# A minibinder against the glutamate mutase sigma subunit

The target is glutamate mutase sigma subunit 1 from Haloarcula marismortui: MTGKYMPRTVILGVIGSDAHVVGITILEQALSAAGFEVINLGVQTAQDEFVSAAKSHDAEAVLVSSLYGHARQDCEGLHDELDDAGLDVLTYVGGNLAVGQSDFEETQATFRQMGFDRVFDAETDPEEAIEMLREDLQLTTTEAEQIRVDG

The starting binder has 71 residues: SWRFFSVELYGRQVAESEIRLLVRFLERRPPTSFRIVREDLGGGDVKYIVEVLTENEEAIRLIEDIKRRVQ

Folding the sequences together gives this model.
Amino acid sequence: MTGKYMPRTVILGVIGSDAHVVGITILEQALSAAGFEVINLGVQTAQDEFVSAAKSHDAEAVLVSSLYGHARQDCEGLHDELDDAGLDVLTYVGGNLAVGQSDFEETQATFRQMGFDRVFDAETDPEEAIEMLREDLQLTTTEAEQIRVDG
Amino acid sequence: SWRFFSVELYGRQVAESEIRLLVRFLERRPPTSFRIVREDLGGGDVKYIVEVLTENEEAIRLIEDIKRRVQ
């Protein structure tokens, strides 16, 4: 059951009241092409839907999109819910994430403090996010086969 | 085989940054020809008309998926 025959599973969705659908469709196709099993929750996804899907699918990562300008408010509390559900998963957030007039570094710090492992802007290529996901999952799974950490 | 698509995307479902991601996706998947026309609808509303002519299976699948999800 827990063998290496099953693909790594990721949850993908647009959080809150946001209906911007094209970016997550591009990301889903890129993730699928890279060999991931993708559970795409679509748009206007509540926090508890992310948590429930991650639990029921034994997901390794939750990838959150927000382009509507409300990401901080919509993402607040998500990591508490993941923790309460007993989940230890990677979390990424990408989109139009600016908090007030903060620059990207300040924005990254805000979302990292919420618990996100990686923070991306709205135009990050899917391949970059996927490369980082492969890197993070290898460190998380301790399966060191092809990539070595050099000091 | 060649496929032609014409898809209308409205601003409530697509941000301008997502259009730029779409352009980059299509540019990297030959053979693909595309054209995107932005129309202002008044009141701050916009429409994008996306036309794609392609034999690339990844491009075909993406446009089909987008079309399904915006309907």

The site centres on a target helix bearing Val21, Val22, Gly23, Thr25, Ile26, Glu28 and Gln29. Neighbouring target loops supply His20, Leu67 and an acidic stretch around Glu123 and Asp125. The binder meets this surface with a loop and two helices. Below, target residues are always identified as such, and all others belong to the binder.

All structures and outcomes here are computed predictions, and experiments might show otherwise. Each design is made from the running best, initially the starting binder, and compared with it.

## 1. F4R/V14A/V70T

Phe4, in the first strand, has no steady target contact. Loop residue Val14 rests against target Val22, and Val70 in the second helix grazes target Val21. Modelled in the complex, the F4R/V14A/V70T variant seems to bind about equally well and is not kept.

Ala14 now lies against target His20 and Leu67, and Ser17 hydrogen-bonds to target Asn96, while Gln13 loses its backbone bond to target Val21. The gains and losses may cancel.

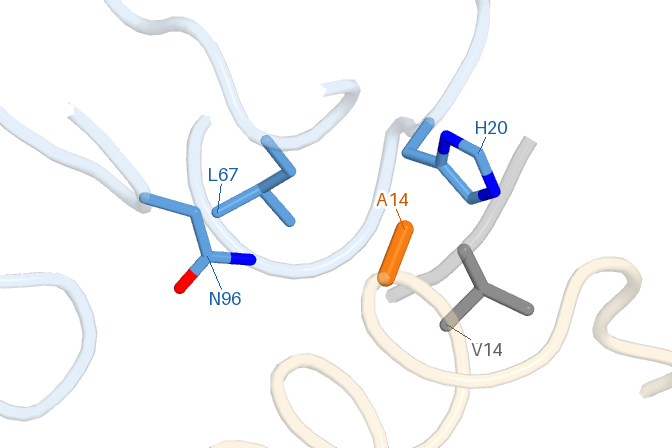
V14A near target His20, Leu67 and Asn96, with the old binder laid onto the new pose, the old side chain gray, the new one orange and target residues blue. Only one of the repeated predictions is pictured each time, with dashes for its possible hydrogen bonds; the discussion ignores those that don't recur across predictions.

## 2. F25Y/G42P

Phe25, in the first helix, only brushes target Ile26 and Gln29, and loop residue Gly42 makes no lasting contact. Swapping in F25Y/G42P is predicted to give a stronger binder, which becomes the running best.

Tyr25 packs against target Gln29 and hydrogen-bonds to it, while the Leu62 backbone gives up its bond to that residue. A hydroxyl suits a glutamine's amide and plausibly explains the gain, although Pro42, still out of contact, could help by stiffening its loop.

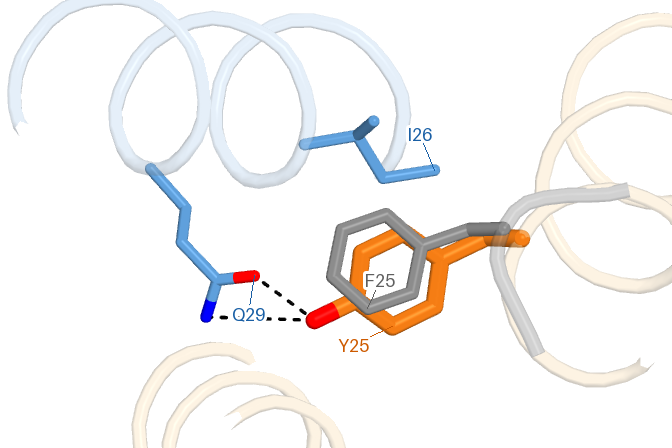
F25Y beside target Ile26 and Gln29.

## 3. E18F/I66L

Glu18, in the first helix, nestles among target His20, Val22, Gly23 and Leu67, hydrogen-bonding to the backbone of target Val22 and Gly23. Ile66, in the second helix, covers target Val22 and Thr25. Computed binding for E18F/I66L is far weaker, and the running best stands.

No reliable pose emerges. A carboxylate suits the exposed NH groups at the start of a helix, and phenylalanine cannot replace those bonds, but the altered branching at position 66 may also hurt.

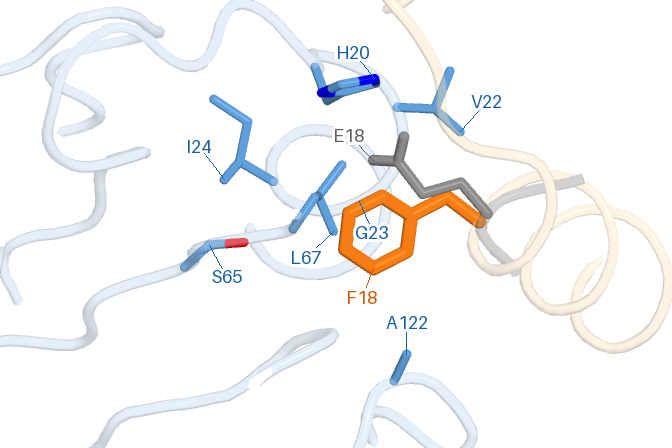
E18F among target His20, Val22, Gly23 and Leu67.

## 4. L9Y/I66Y

Leu9, in the first strand, skims target Val22, which Ile66 contacts along with target Thr25. In the L9Y/I66Y variant, predicted recognition of the target is far poorer, so both mutations are dropped.

The binder cannot be placed with confidence. Two large rings may crowd a surface that accommodates aliphatic side chains.

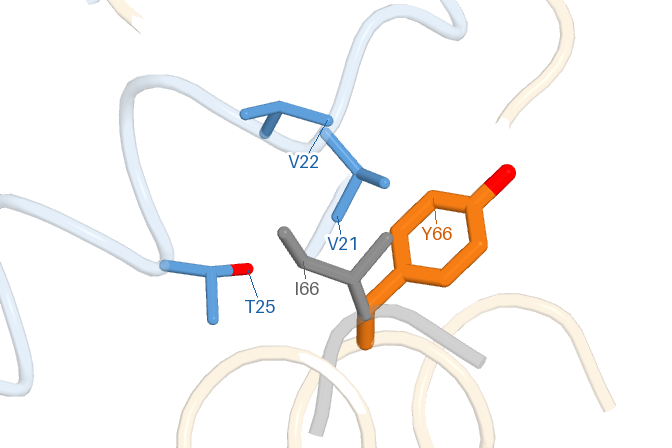
I66Y near target Val21, Val22 and Thr25.

## 5. L21Y/D65H

Leu21, in the first helix, leans on target Glu123, and Asp65 in the second hardly reaches target Thr25. The model says L21Y/D65H greatly weakens the interface, and the design is set aside.

Tyr21 reaches target Gly23, Ile26, Asp125 and Pro126 and bonds to the backbone of target Thr124, while His65 stays peripheral. However, Ala15 and Glu18 lose their packing against target His20. The ring may win its contacts by unseating its neighbours.

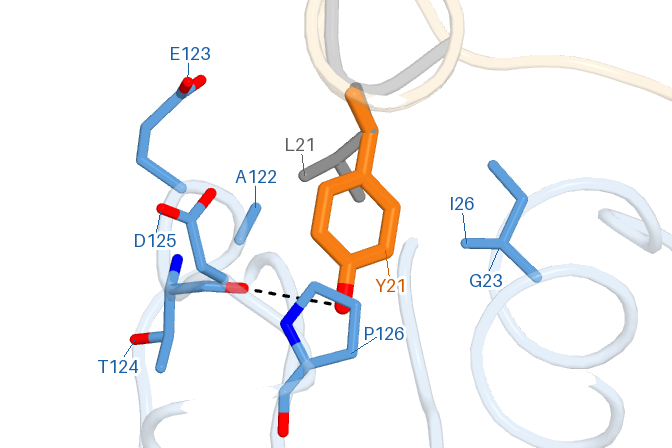
L21Y with target Gly23, Ile26 and the stretch from Ala122 to Pro126.

## 6. E8L/P31G/V70T

Neither Glu8 in the first strand nor Pro31 in a loop steadily touches the target, and Val70 grazes target Val21. The modelled E8L/P31G/V70T variant seems a slightly stronger binder and becomes the running best.

The new residues are no more engaged than the old. Elsewhere, Ala15 gains target Leu67 and Leu62 settles against target Gln29, while Arg24 loses its salt bridge to target Asp125. These contacts do not reveal which mutation helps.

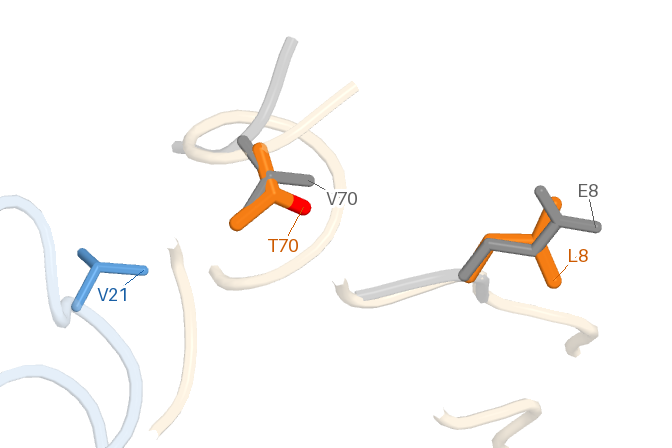
V70T and E8L, shown with target Val21.

## 7. R28K/T54R

Arg28, in the first helix, forms a salt bridge with target Asp125, whereas Thr54 in the third strand has no steady partner. Swapping in R28K/T54R is expected to leave a much weaker binder, and neither mutation is retained.

Lys28 keeps the bridge and bonds to the backbone of target Glu123, but the pose shifts. Gly11 and Gln13 lose their backbone bonds to target His20 and Val21, respectively. The shorter lysine may pull the binder out of register, though an indirect effect of Arg54 remains possible.

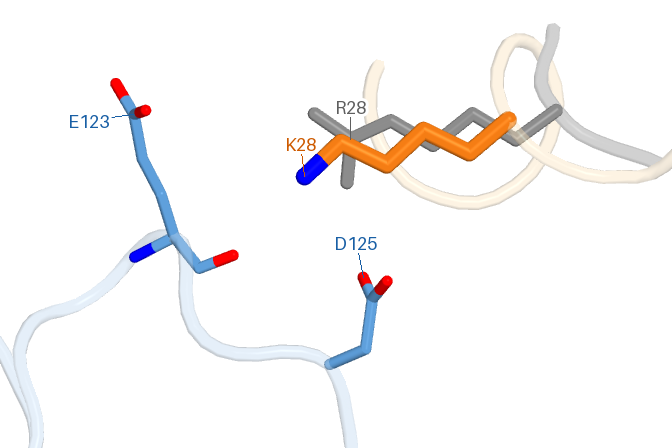
R28K near target Glu123 and Asp125, with the old binder laid onto the new pose.

## 8. V14L/S17I/E58N

Val14 touches target Val22, and Ser17 in the first helix meets target Ala122 and Glu123. Glu58, in the second helix, bonds through its backbone to target Gln29. Computed binding for V14L/S17I/E58N is essentially unaltered, so the running best stays.

Leu14 moves to target His20, Leu67 and Tyr68, Ile17 moves to target Leu67 and Asn96, and Asn58 preserves the backbone bond. New hydrophobic packing may offset the backbone bonds lost at Gly11 and Gln13.

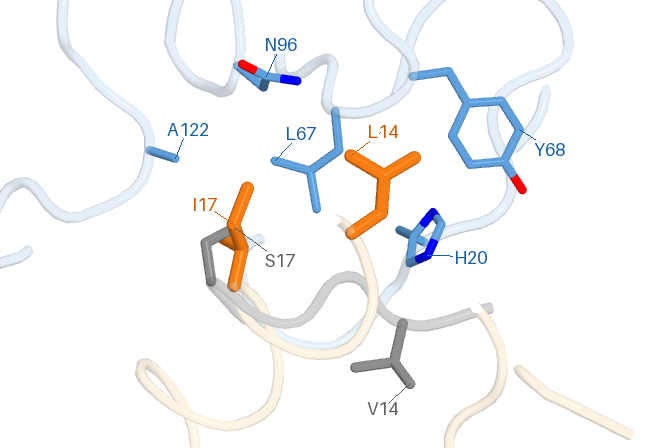
V14L and S17I near target His20, Leu67, Tyr68 and Asn96, with the old binder laid onto the new pose.

## 9. R12D/A15G/Y25F

In the binding loop, Arg12 brushes target Ala19 and His20, and Ala15 sits against target His20 and Leu67. Tyr25 bonds to target Gln29. In the R12D/A15G/Y25F variant, predicted recognition is slightly poorer, and the design is not adopted.

Asp12 remains marginal, Gly15 scarcely meets target His20, and Phe25 loses the hydrogen bond. Removing either the methyl or the hydroxyl could account for the small cost.

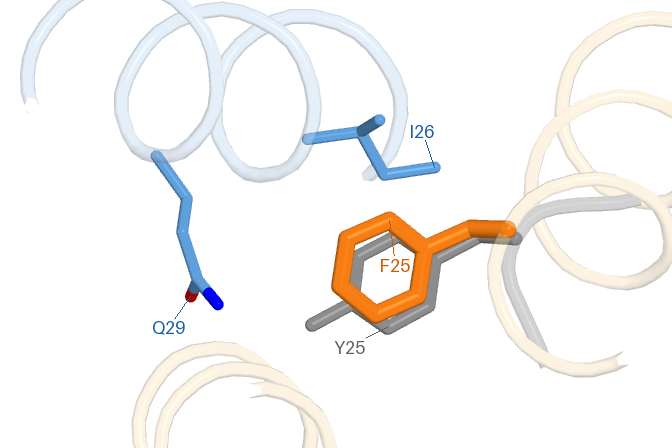
Y25F beside target Ile26 and Gln29.

## 10. A15S/F34V

Ala15 contacts target His20 and Leu67, while Phe34 in the second strand has no steady contact. The model says A15S/F34V leaves binding about as strong, and the running best is unchanged.

Ser15 touches its partners only lightly, and the Gly11 and Gln13 backbone bonds disappear. Compensation may come from Leu21 and Tyr25, now against target Ile26, and from Arg24, again paired with target Asp125.

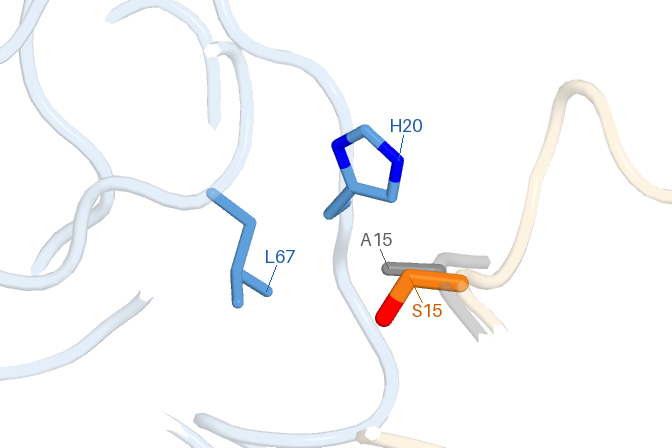
A15S beside target His20 and Leu67.

## 11. R12D/V14A

Arg12 lies at the fringe of target Ala19 and His20, and Val14 rests on target Val22. Modelled with the target, the R12D/V14A variant appears to bind slightly more strongly and becomes the running best.

Asp12 forms a backbone-to-backbone hydrogen bond with target His20. Ala14 only grazes target His20 and Val22, and Ile66 loses target Val22. Because the new bond uses the main chain, the gain may reflect how the loop sits more than its charge.

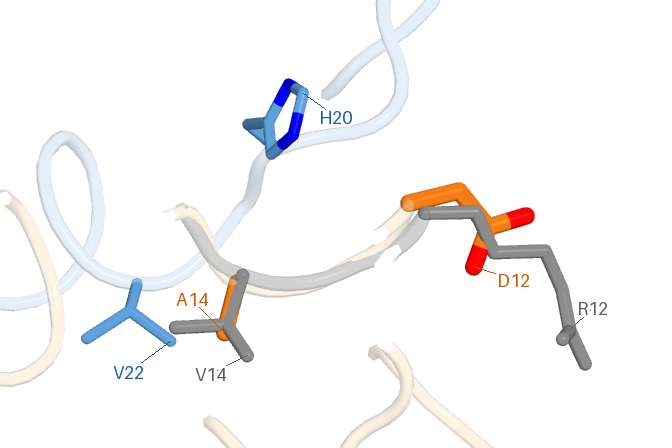
R12D and V14A near target His20 and Val22.

## 12. L8E/A15S

Leu8 has no steady target contact, and Ala15 lies against target His20 and Leu67. Swapping in L8E/A15S is predicted to give a roughly equal binder, which is not carried forward.

Glu8 stays out of contact, and Ser15 again loosens the local packing. Leu22 gains target Val22, while Asp65 approaches the like-charged target Glu28. Both mutations appear tolerated.

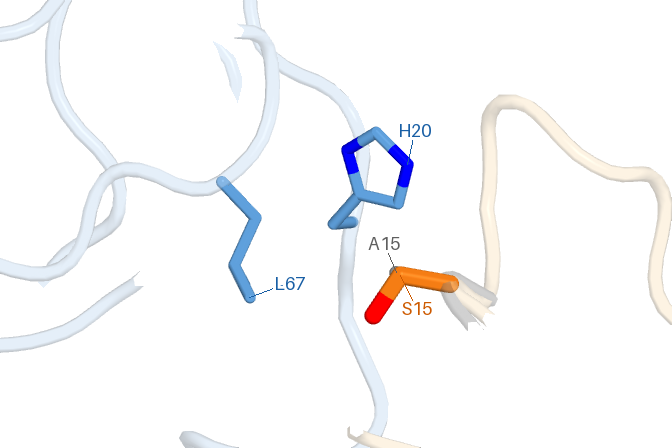
A15S with target His20 and Leu67.

## 13. G11T/Y25F/E58D

The backbone of loop residue Gly11 bonds to target His20, while Tyr25 and the Glu58 backbone bond to target Gln29. Computed binding for G11T/Y25F/E58D is weaker, and the running best holds.

Thr11 and Asp58 preserve their backbone bonds. Phe25 still lies against target Gln29 but loses the hydrogen bond, and Asp12 loses its bond to target His20. Either loss could contribute.

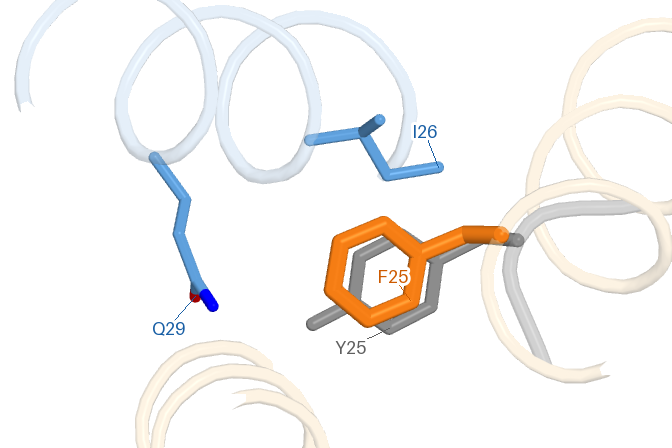
Y25F with target Ile26 and Gln29.

## 14. D12R/Y25F

Asp12 bonds to the backbone of target His20, and Tyr25 bonds to target Gln29. In the D12R/Y25F variant, predicted recognition is far poorer, and the pair is discarded.

Phe25 packs against target Ile26 and Gln29 without a hydrogen bond. Arg12 disengages, the Gly11 and Gln13 backbone bonds go, and Ala14 moves to target Leu67 and Tyr68. Loosening the loop and the helix together may explain the large cost.

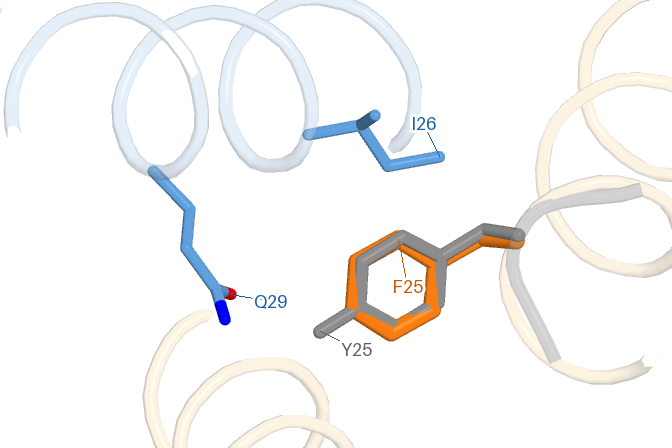
Y25F near target Ile26 and Gln29.

## 15. A14I/S17A/Y25F

Ala14 skims target His20 and Val22, Ser17 meets target Ala122 and Glu123, and Tyr25 holds target Gln29. The model says A14I/S17A/Y25F weakens the interface, so the running best remains.

Ile14 packs against target Val22, but Ala17 keeps only target Ala122, and the hydrogen bonds at positions 12 and 25 vanish. The recurring decline with Y25F suggests that the hydroxyl matters, although that mutation is not isolated.

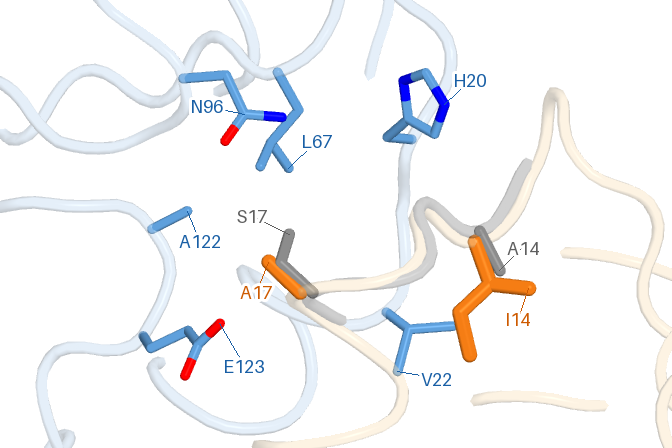
S17A and A14I among target His20, Val22, Ala122 and Glu123.

## 16. D12R/A15S

Asp12 bonds to the backbone of target His20, and Ala15 touches target His20 and Leu67. The modelled D12R/A15S variant seems no different as a binder and is not kept.

Ser15 makes lighter contact, Ile66 regains target Val22, and Arg12 retains the backbone bond. With Tyr25 present, position 12 apparently accepts either charge, so arginine alone is unlikely to explain design 14.

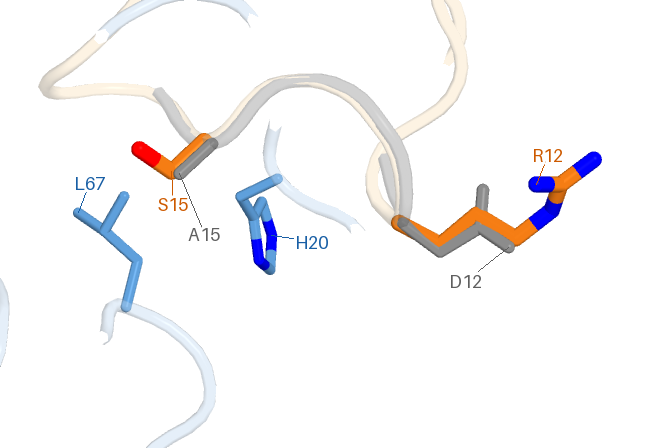
D12R and A15S near target His20 and Leu67.

## 17. R20K/L21Y/R69G

Arg20 and Leu21, in the first helix, both touch target Glu123, Arg20 with a salt bridge. Arg69, in the second helix, lies on target Val21, hydrogen-bonds to target Thr25 and pairs with target Glu28. Swapping in R20K/L21Y/R69G is predicted to leave a far weaker binder, which is dropped.

Lys20 keeps its bridge and Tyr21 reaches target Gly23, Leu67 and Ala122, but Gly69 replaces none of arginine's polar bonds. The backbone bonds of residues 11 to 13 also go. Crowding by tyrosine and the loss of Arg69 are both plausible causes, and glycine may destabilize the helix too.

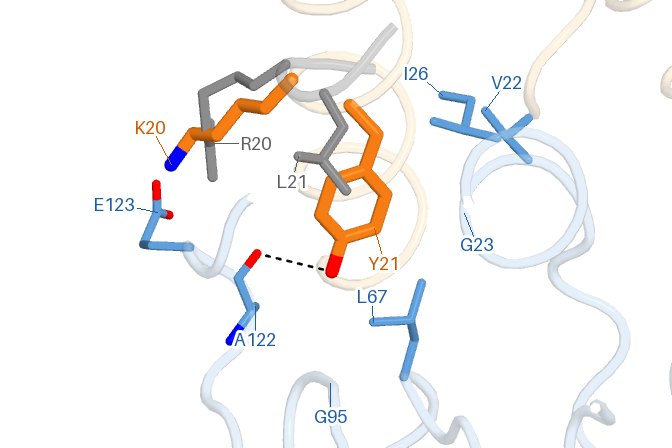
L21Y and R20K among target Gly23, Leu67, Ala122 and Glu123.

## 18. L22Y/I66W

Leu22, in the first helix, rests against target Ile26, and Ile66 against target Thr25. Computed binding for L22Y/I66W is far weaker, and the running best is retained.

The pose is too uncertain for contacts to be assigned. The aromatic side chains are probably too bulky for the space between the binder and target helices, though their effects cannot be separated.

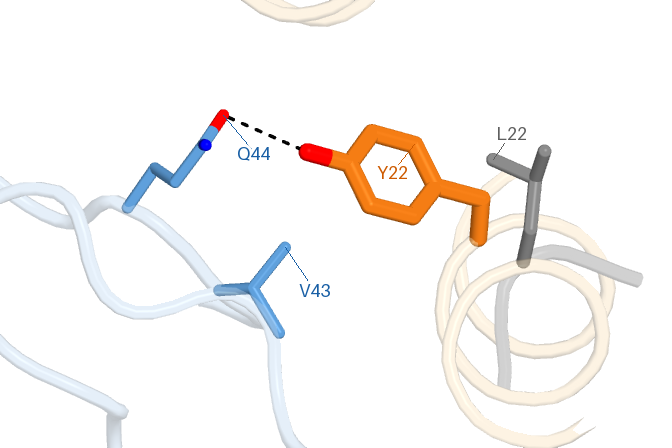
L22Y with target Val43 and Gln44, the old binder laid onto the new pose.

## The resulting binder

The overall best is design 11, which carries E8L/R12D/V14A/F25Y/P31G/G42P/V70T: SWRFFSVLLYGDQAAESEIRLLVRYLERRPGTSFRIVREDLPGGDVKYIVEVLTENEEAIRLIEDIKRRTQ

It is predicted to be a far better binder than the starting design, and its interface is modelled with confidence.

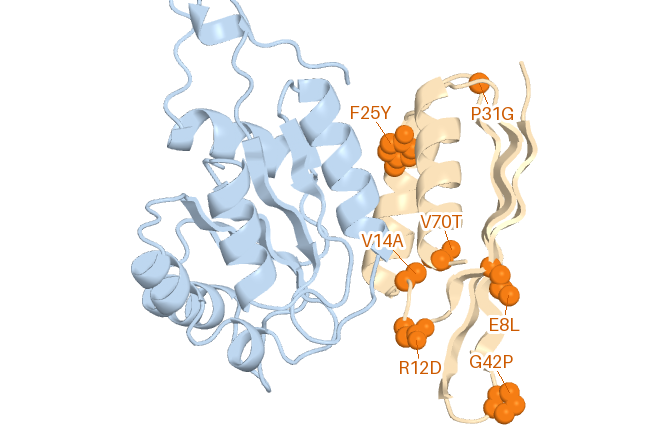
The whole final complex, with the target pale blue, the binder pale orange and side chains that differ from the start as orange spheres.

## What the target wants

The predictions favor a binder that combines polar anchors with aliphatic packing along the target helix, though every lesson comes from mutations made in groups. Glutamate at position 18 meets the backbone of target Val22 and Gly23, tyrosine at 25 bonds to target Gln29, and arginine at 69 engages target Thr25 and Glu28. Leu22, Leu62 and Ile66 cover target Thr25 and Ile26, while Leu21 and arginines at 20, 24 and 28 face the target's acidic loop.

Binder residues 11 to 13 hold target His20 and Val21 through the backbone. This loop is comparatively forgiving: alanines at 14 and 15 suit it, but other side chains are tolerated, and new packing can apparently make up for lost bonds.

The predictions disfavor designs that put aromatic bulk at positions 18, 21, 22 or 66, remove the Tyr25 hydroxyl, or replace Arg28 or Arg69. On this surface, they favor side chains that leave their neighbours seated over larger ones that simply touch more of the target.